# Side chains at the interface of a minibinder and a histidine phosphatase family protein

The target was a histidine phosphatase family protein from Pseudoalteromonas.

Target sequence: MRHLIIFLLFCTHFAHAEPDSIYLFRHSEKEKGPNPHLTHAGKQRASQLSSLIEGSKPVTLYSTDYNRTLETANALAKDLGVKVQVYNPRELVQFTQDILIQSGTIIIVGHSNTSVELAALFSELAVDKMAESEFSRYFLLQRTGQNYHLSDLQMTFE

Starting binder sequence: MVEVELKKRYKLYLIVNGVVLEPAEGVIFQSRKTGRPLALVIPPKNTRPIPIEELENYEVKPADNQ

Co-folded model of the target and the binder:
């Protein structure tokens, strides 16, 4: 007796859940020298970043492996109750692919150059250079169907 | 014809009238909108995706030779 097994393939949308929101932050103000720590002003800014976050759970937080980025991300981690995961800033295309199979809200702490690159990779739009003196600029990408809408923003705190 | 690989980084040197201008970096990715390959060009001014065919205007070298 031959068994004909017919798999009913349900085309389900859960196969490719994508984040609703992606926040891209540059590290806060930093001291001079190699692998610098945040300044007092930088620590103060970092402590306020969680007030900017709006989005669905789960919340996942990434940082590069530098003192300035980890200290910025740790402020967010403390307020949001999440752990910091490290990513390789030299493999950003792969990183975007790893992000796009996740769900909820993604927060990425990096550098002036990586933040611009990621904004352009997710939105597929041209993105202006971030000057080295800019610490109040950030990006928000919000899912709209198969695309991400890019908001190029300035931080505002009380 | 320029030969490049997805996810790889390159140094891009814009060529105008035989003169090499504006050093930039590039990385190759697949457009989610069209499925076609794009080069993300990272020059001093702004970062932009371009069709892979426009790389013919550049001298392209692997970035690992920094």
């Amino acid at each position: 007796m031959r068994h004909l097994i017919i798999f009913l393939l349900f085309c389900t949308h859960f196969a490719h859940a994508e984040p609703d929101s992606i926040y891209l932050f540059r590290h806060s103000e930093k001291e001079k020298g190699p692998n610098p720590h945040l300044t007092h002003a930088g620590k103060q800014r970092a402590s306020q970043l969680s007030s900017l976050i709006e989005g669905s759970k789960p919340v996942t937080l990434y940082s590069t492996d530098y003192n300035r980025t980890l200290e910025t991300a740790n402020a967010l981690a403390k307020d949001l109750g999440v752990k910091v995961q490290v990513y390789n800033p030299r493999e950003l295309v792969q990183f975007t692919q790893d992000i796009l199979i996740q769900s909820g809200t993604i927060i990425i702490v990096g550098h002036s150059n990586t933040s611009v690159e990621l904004a352009a990779l997710f939105s597929e739009l041209a993105v202006d250079k971030m000057a080295e003196s800019e610490f109040s600029r950030y990006f928000l990408l919000q899912r709209t169907g198969q695309n991400y809408h890019l908001s190029d923003l300035q931080m505002t705190f009380e | 014809m320029v030969e490049v690989e997805l996810k790889k980084r390159y140094k891009l040197y814009l060529i105008v009238n035989g003169v090499v201008l504006e050093p930039a970096e590039g990385v190759i990715f697949q457009s989610r909108k069209t499925g076609r390959p794009l080069a993300l060009v990272i020059p001093p001014k702004n970062t932009r995706p371009i069709p892979i065919e426009e790389l013919e205007n550049y001298e392209v070298k692997p970035a690992d030779n920094q």

The structures and binding effects described here, however plausible, were computed rather than measured.

## The contacts around target Glu124 and Ala126

The first variant put arginine in place of binder Ser31, which hydrogen-bonded from strand 2 to target Glu124. Introducing it left predicted affinity about unchanged, so the starting design remained the reference, the best design so far on which each variant was built. Arg31 formed a salt bridge with Glu124, but binder Phe29 and Lys33 lost contact with that glutamate, and Lys33 let go of the backbone of target Ser123. Gain and losses probably cancelled.

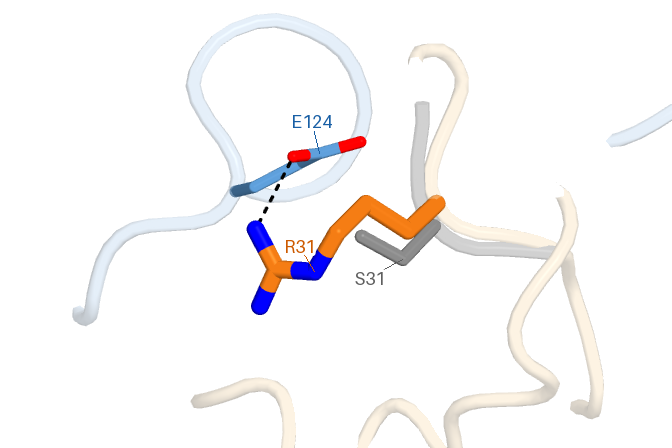
Arginine in place of Ser31 beside target Glu124, with the old side chain gray, the new one orange and the target blue. Here and below, any dashes link polar atoms that lie close in one sampled model; the discussion ignores those that don't recur across predictions.

Next came methionine in place of Arg48, a strand 4 residue resting against target Ala126. With this mutation, the binder roughly matched the reference in predicted binding, and it was not kept. Methionine made the same contact, suggesting that the charge mattered little.

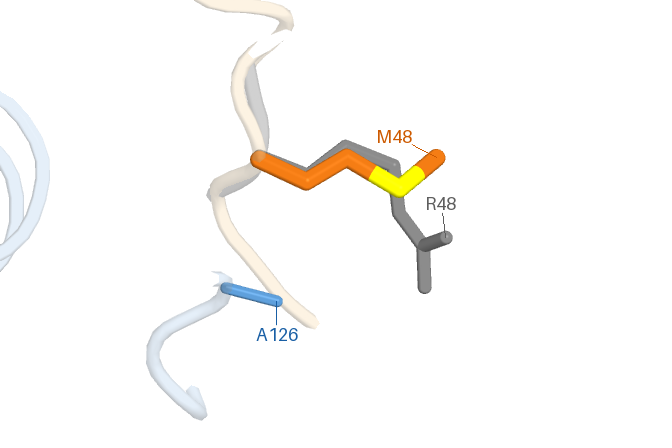
Methionine in place of Arg48, with target Ala126.

Valine in place of Thr34 altered a loop residue that had no persistent target contact. In predicted binding it was an improvement, and the variant became the reference. Val34 also stayed off the target, but neighbouring Lys33 gained a backbone hydrogen bond to target Glu124, while binder Leu40 lost contact with target Glu117. Replacing a hydroxyl with a methyl may have settled the loop in a more suitable conformation.

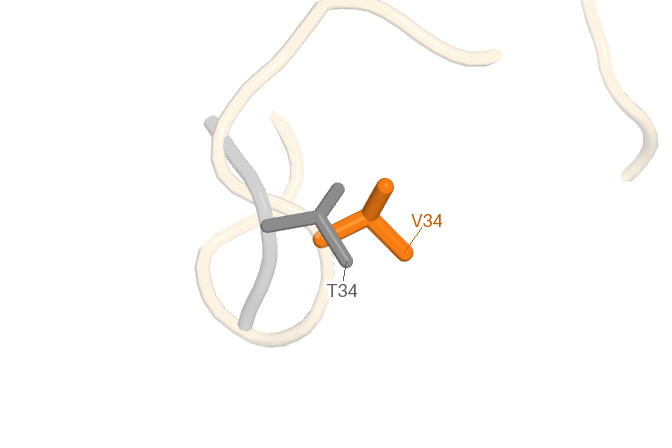
Valine in place of Thr34, with no target residue near enough to draw.

## Binder Leu40 and the Arg32 loop

Tyrosine in place of Leu40 enlarged a strand 3 side chain that lay against target Ala120 and Leu121. Modelled engagement of the target waned sharply. Tyr40 touched target Glu117 and Ala120 but not Leu121. Farther along, binder Lys45 and Thr47 lost their backbone hydrogen bonds to target Lys129 and Val127, and binder Arg48 left target Ala126. The ring was probably too bulky to let the adjoining backbones meet.

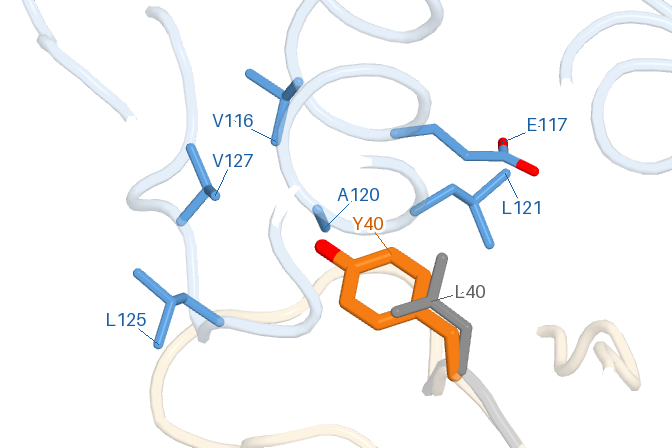
Tyrosine in place of Leu40, with target Val116, Glu117, Ala120, Leu121, Leu125 and Val127.

Lysine in place of Arg32 was combined with glutamine in place of Leu40, the partner of target Ala120 and Leu121. Arg32 had reached widely across the target, forming a salt bridge with Glu18, touching Leu100, and hydrogen-bonding to the Gln146 backbone and, through its own backbone, to Glu124. The prediction was a large loss, and the binder could not be placed reliably. Lysine lacks arginine's branched hydrogen-bonding group, and glutamine brings polarity to a nonpolar patch, so either could have been responsible.

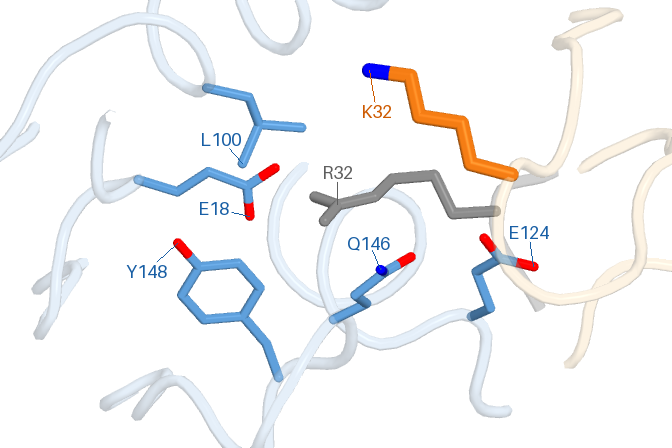
Lysine in place of Arg32, superposed on the reference pose, with target Glu18, Leu100, Glu124, Gln146 and Tyr148.

Another variant had asparagine in place of the same Arg32 and glutamine in place of Lys7, which touched target Val93 and hydrogen-bonded to Gln94 and Gln97. Modelled in the complex, it seemed a weaker binder. Gln7 retained Val93 and Gln94 but lost Gln97, while Asn32 kept only the backbone bond to target Glu124. The shorter reach and missing charge at position 32 offered a plausible cause, although the mutations were not separated.

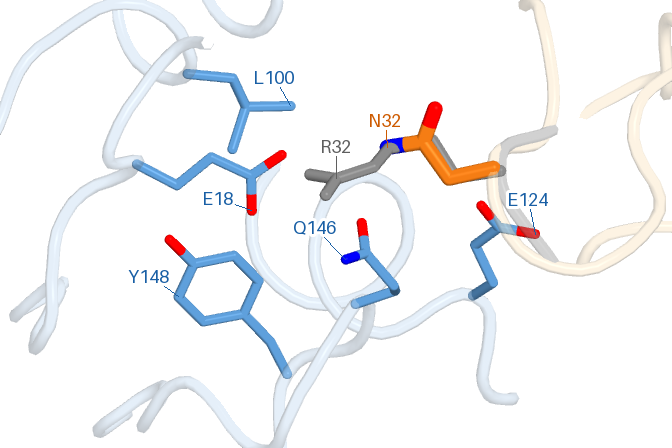
Asparagine in place of Arg32, with target Glu18, Leu100, Glu124, Gln146 and Tyr148.

## Target Val93 and binder strands 1 and 2

Methionine in place of Val27, which contacted target Val93, came with isoleucine in place of Arg48, which contacted target Ala126. Introducing the pair decreased predicted affinity. Both contacts survived, and Met27 also reached target Glu117, so no lost interaction explained the result. The longer methionine may have crowded its site, or the branched isoleucine may have fitted poorly.

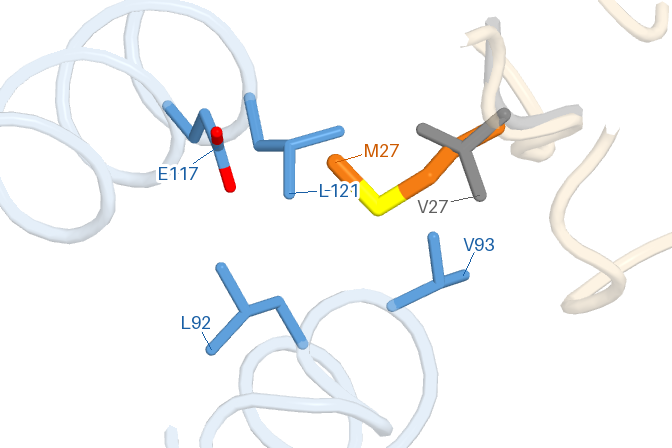
Methionine in place of Val27, with target Leu92, Val93, Glu117 and Leu121.

Arginine in place of Lys7 changed the residue facing target Val93, Gln94 and Gln97. With it in place, the binder was predicted to perform much like the reference, and lysine stayed. Arg7 lay against Val93 and Gln94 without hydrogen-bonding to either glutamine. Those bonds were apparently dispensable, or the added packing made up for them.

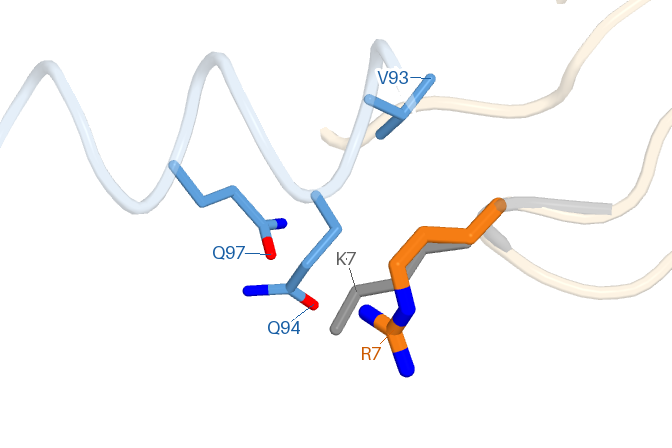
Arginine in place of Lys7, with target Val93, Gln94 and Gln97.

Alanine in place of Val27 shortened another side chain touching target Val93. In computed binding, this was a step backward. Ala27 only grazed Val93, so the cost probably came from reduced hydrophobic contact. Together with the methionine variant, this suggested that valine was about the size the site accommodated.

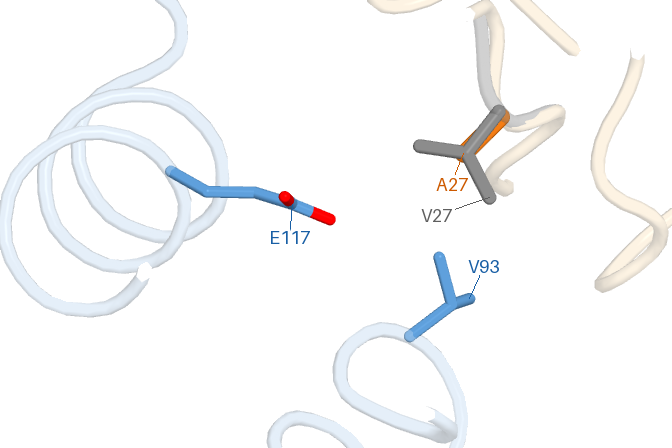
Alanine in place of Val27, with target Val93 and Glu117.

Lysine in place of Tyr13 changed a strand 1 position with no lasting target contact. Predicted engagement intensified, and Lys13 joined Val34 in the reference. The lysine made no regular contact either, leaving the gain unexplained by the interface. Longer-range attraction to the target's acidic residues was one possibility.

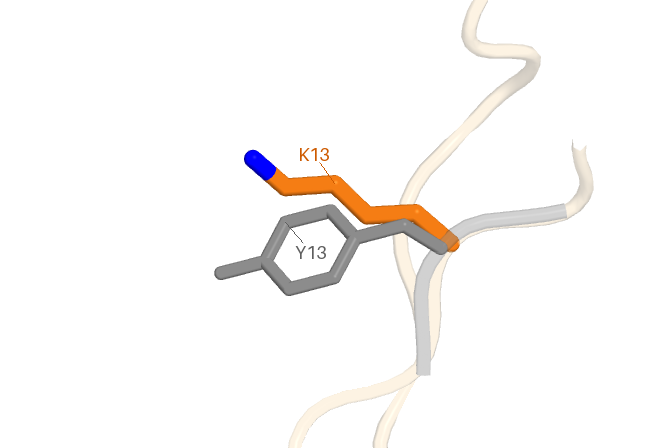
Lysine in place of Tyr13, with no target residue near enough to draw.

Valine in place of Leu21 trimmed a strand 2 residue that was likewise off the interface. The prediction was essentially no change, and leucine was retained. Val21 found no target partner, and the binder presumably tolerated either hydrophobic side chain.

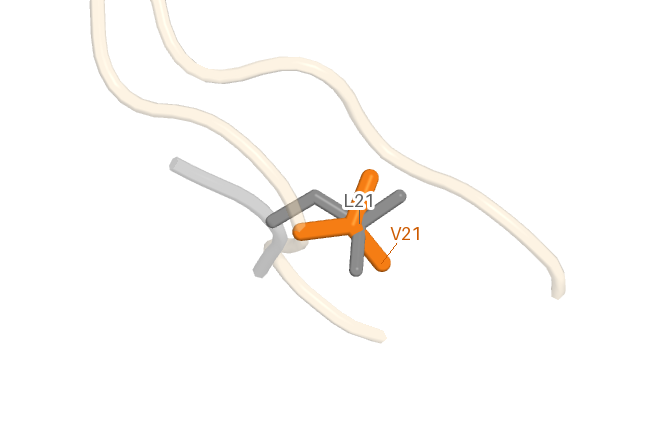
Valine in place of Leu21, with no target residue in drawing range.

## Target Glu124 and Glu117

Asparagine in place of Ser31 revisited the hydrogen bond to target Glu124. In the modelled complex, this variant appeared a far weaker binder. Asn31 preserved that bond, and binder Leu40 regained target Glu117, but binder Lys33 lost its hydrogen bonds to target Ser123 and Glu124 and its packing against the latter. Both larger replacements for serine thus disturbed Lys33, and asparagine probably fared worse because it offered no salt bridge in return.

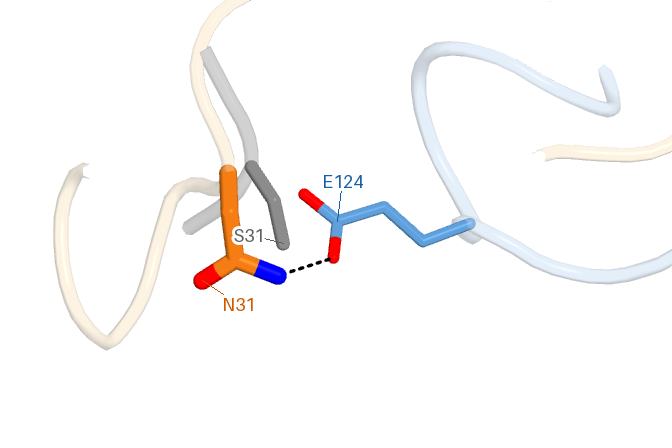
Asparagine in place of Ser31, with target Glu124.

Histidine in place of Lys7, the partner of target Val93, Gln94 and Gln97, was paired with glycine in place of Arg9, which formed a salt bridge with target Glu117. Introducing both greatly decreased predicted affinity. His7 held only Val93, and Gly9 made no sustained contact. The lost polar interactions may have added up, and glycine may also have loosened strand 1.

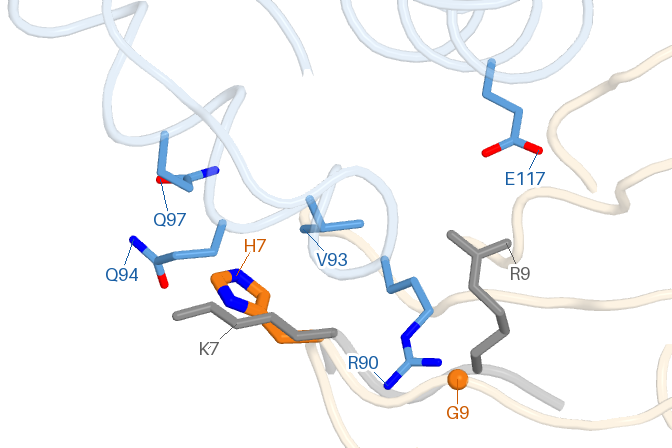
Histidine in place of Lys7 and glycine in place of Arg9, with target Arg90, Val93, Gln94, Gln97 and Glu117.

## Binder strands 3 and 4

Proline in place of Arg48 altered the strand 4 contact with target Ala126. With this mutation, the binder fell far short of the reference in predicted binding. The whole binder shifted, bringing Pro48 against target Leu125 and Leu40 against target Glu117, and the backbone bonds from Lys45 and Thr47 to target Lys129 and Val127 disappeared. Since methionine had been tolerated here, the likely cause was proline's constrained backbone, which suits strand pairing poorly.

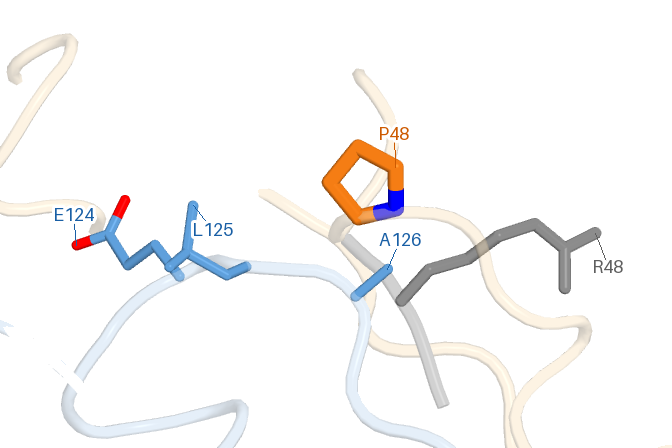
Proline in place of Arg48, with target Glu124, Leu125 and Ala126.

Serine in place of Leu40, which covered target Ala120 and Leu121, accompanied methionine in place of Asn46, which only brushed target Val127, Asp128 and Lys129. In predicted binding this was a long step backward, and no dependable arrangement of the complex emerged. Loss of leucine's hydrophobic fit would agree with the other variants at position 40, but Met46 could have contributed.

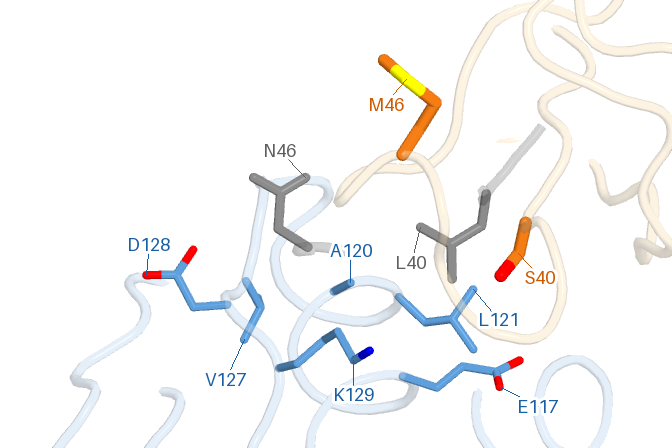
Serine in place of Leu40 and methionine in place of Asn46, with target Glu117, Ala120, Leu121, Val127, Asp128 and Lys129.

Proline in place of Ser31 and phenylalanine in place of Lys45 changed residues that hydrogen-bonded, respectively, to target Glu124 and, backbone to backbone, to target Lys129. Computed engagement waned steeply, and the binder's position was too uncertain to assign contacts. Proline removed a hydroxyl and may have distorted strand 2, though its effect could not be distinguished from that of an aromatic group in the loop.

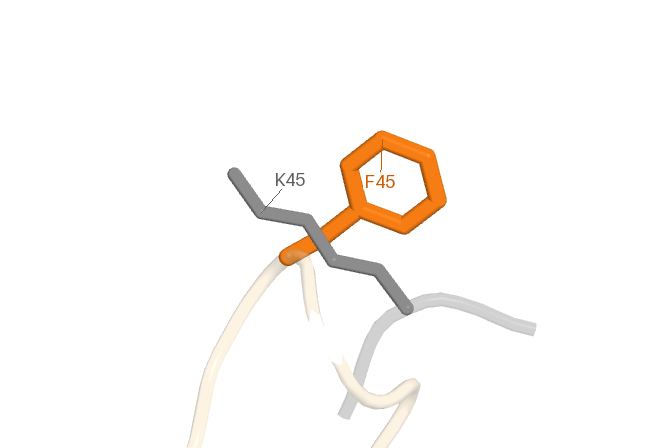
Phenylalanine in place of Lys45, superposed on the reference pose, with no target residue near enough to draw.

Asparagine in place of Arg9, the salt-bridge partner of target Glu117, came with lysine in place of Pro49, which sat against target Glu124. The prediction was a large loss, with no well-defined binding mode. Asparagine could not supply the salt bridge, and lysine lacked proline's compact rigidity; either might have mattered.

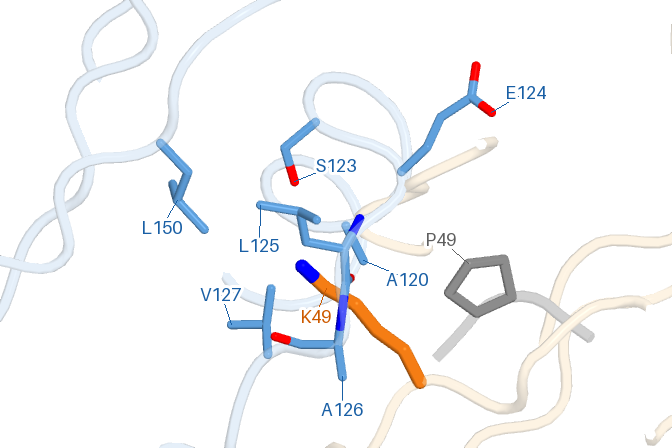
Lysine in place of Pro49, superposed on the reference pose, with target Ala120, Ser123 through Val127, and Leu150.

Serine in place of Leu38 changed a strand 3 residue that only skimmed target Glu124. Modelled with the target, the variant seemed a much weaker binder. Ser38 had no stable target contact, but so small a change at the interface hardly explained the drop. Leucine more likely supported the binder's own packing.

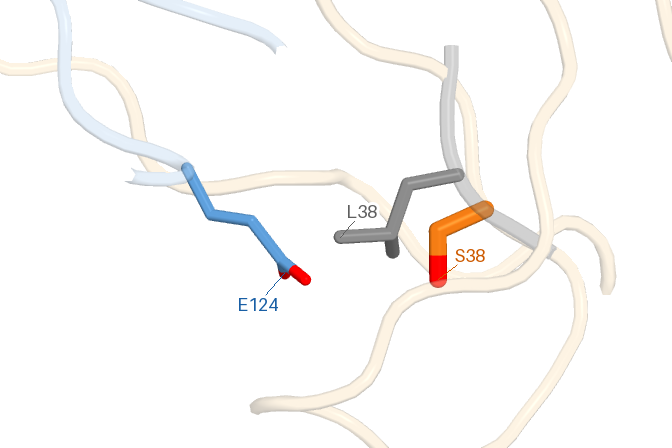
Serine in place of Leu38, with target Glu124.

Methionine in place of Leu38, at that marginal contact with target Glu124, was combined with alanine in place of Pro43, a strand 3 residue with no regular target partner. Introducing them increased predicted affinity, and both entered the reference. Neither new residue held the target, although binder Pro49 gained contact with target Leu125. Methionine may have preserved the internal packing that serine could not, and alanine may have relaxed the strand, but neither could be credited alone.

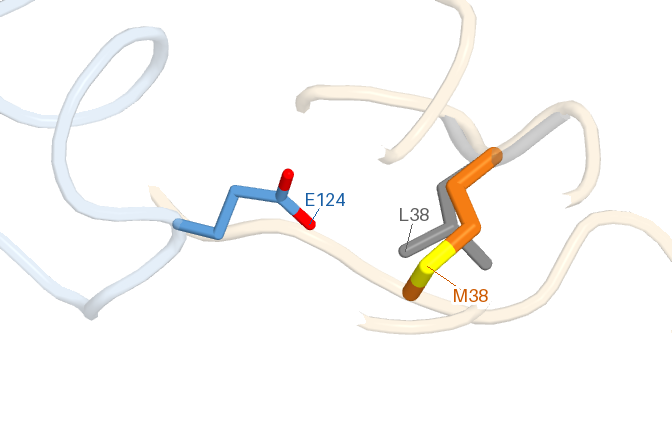
Methionine in place of Leu38, with target Glu124.

## The interface as a whole

The best design carried lysine in place of Tyr13, valine in place of Thr34, methionine in place of Leu38 and alanine in place of Pro43. It was predicted to bind far better than the starting design, and its interface was modelled with confidence.

Final binder sequence: MVEVELKKRYKLKLIVNGVVLEPAEGVIFQSRKVGRPMALVIAPKNTRPIPIEELENYEVKPADNQ

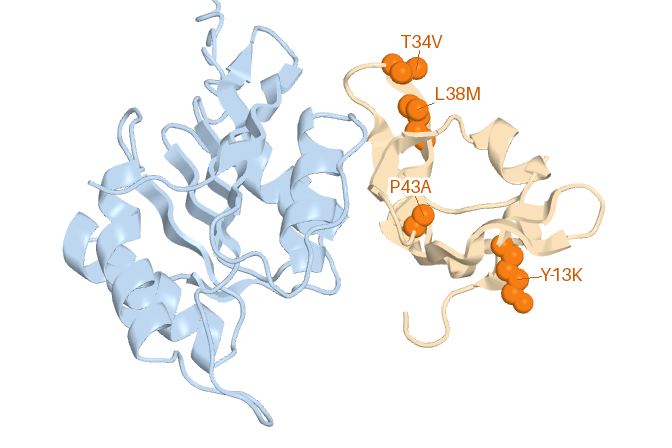
The final complex, with the target pale blue, the binder pale orange and side chains that differ from the start as orange spheres.

The predictions favored a closely fitted hydrophobic centre, with binder Val27 and Phe29 against target Val93 and binder Leu40 against target Ala120 and Leu121. Medium-sized aliphatic side chains did best at positions 27 and 40; Phe29 was never varied. Around that centre they favored long, positive side chains, with Arg9 facing target Glu117, Arg32 facing target Glu18, and lysine or arginine at position 7. The evidence for Arg9 and Arg32, however, came only from paired mutations.

At target Glu124, the models favored a small hydrogen-bonding residue at binder position 31 that left Lys33 undisturbed. Along target Val127 to Lys129, they favored intact backbone pairing with binder Thr47 and Lys45, while position 48 accepted arginine or methionine. They argued against proline at 48, asparagine at 31, alanine at 27, serine at the otherwise hydrophobic position 38, and tyrosine or, less certainly, smaller polar residues at 40. None of the retained mutations made a lasting target contact, so the predictions favored preserving the interface side chains and adjusting the binder around them.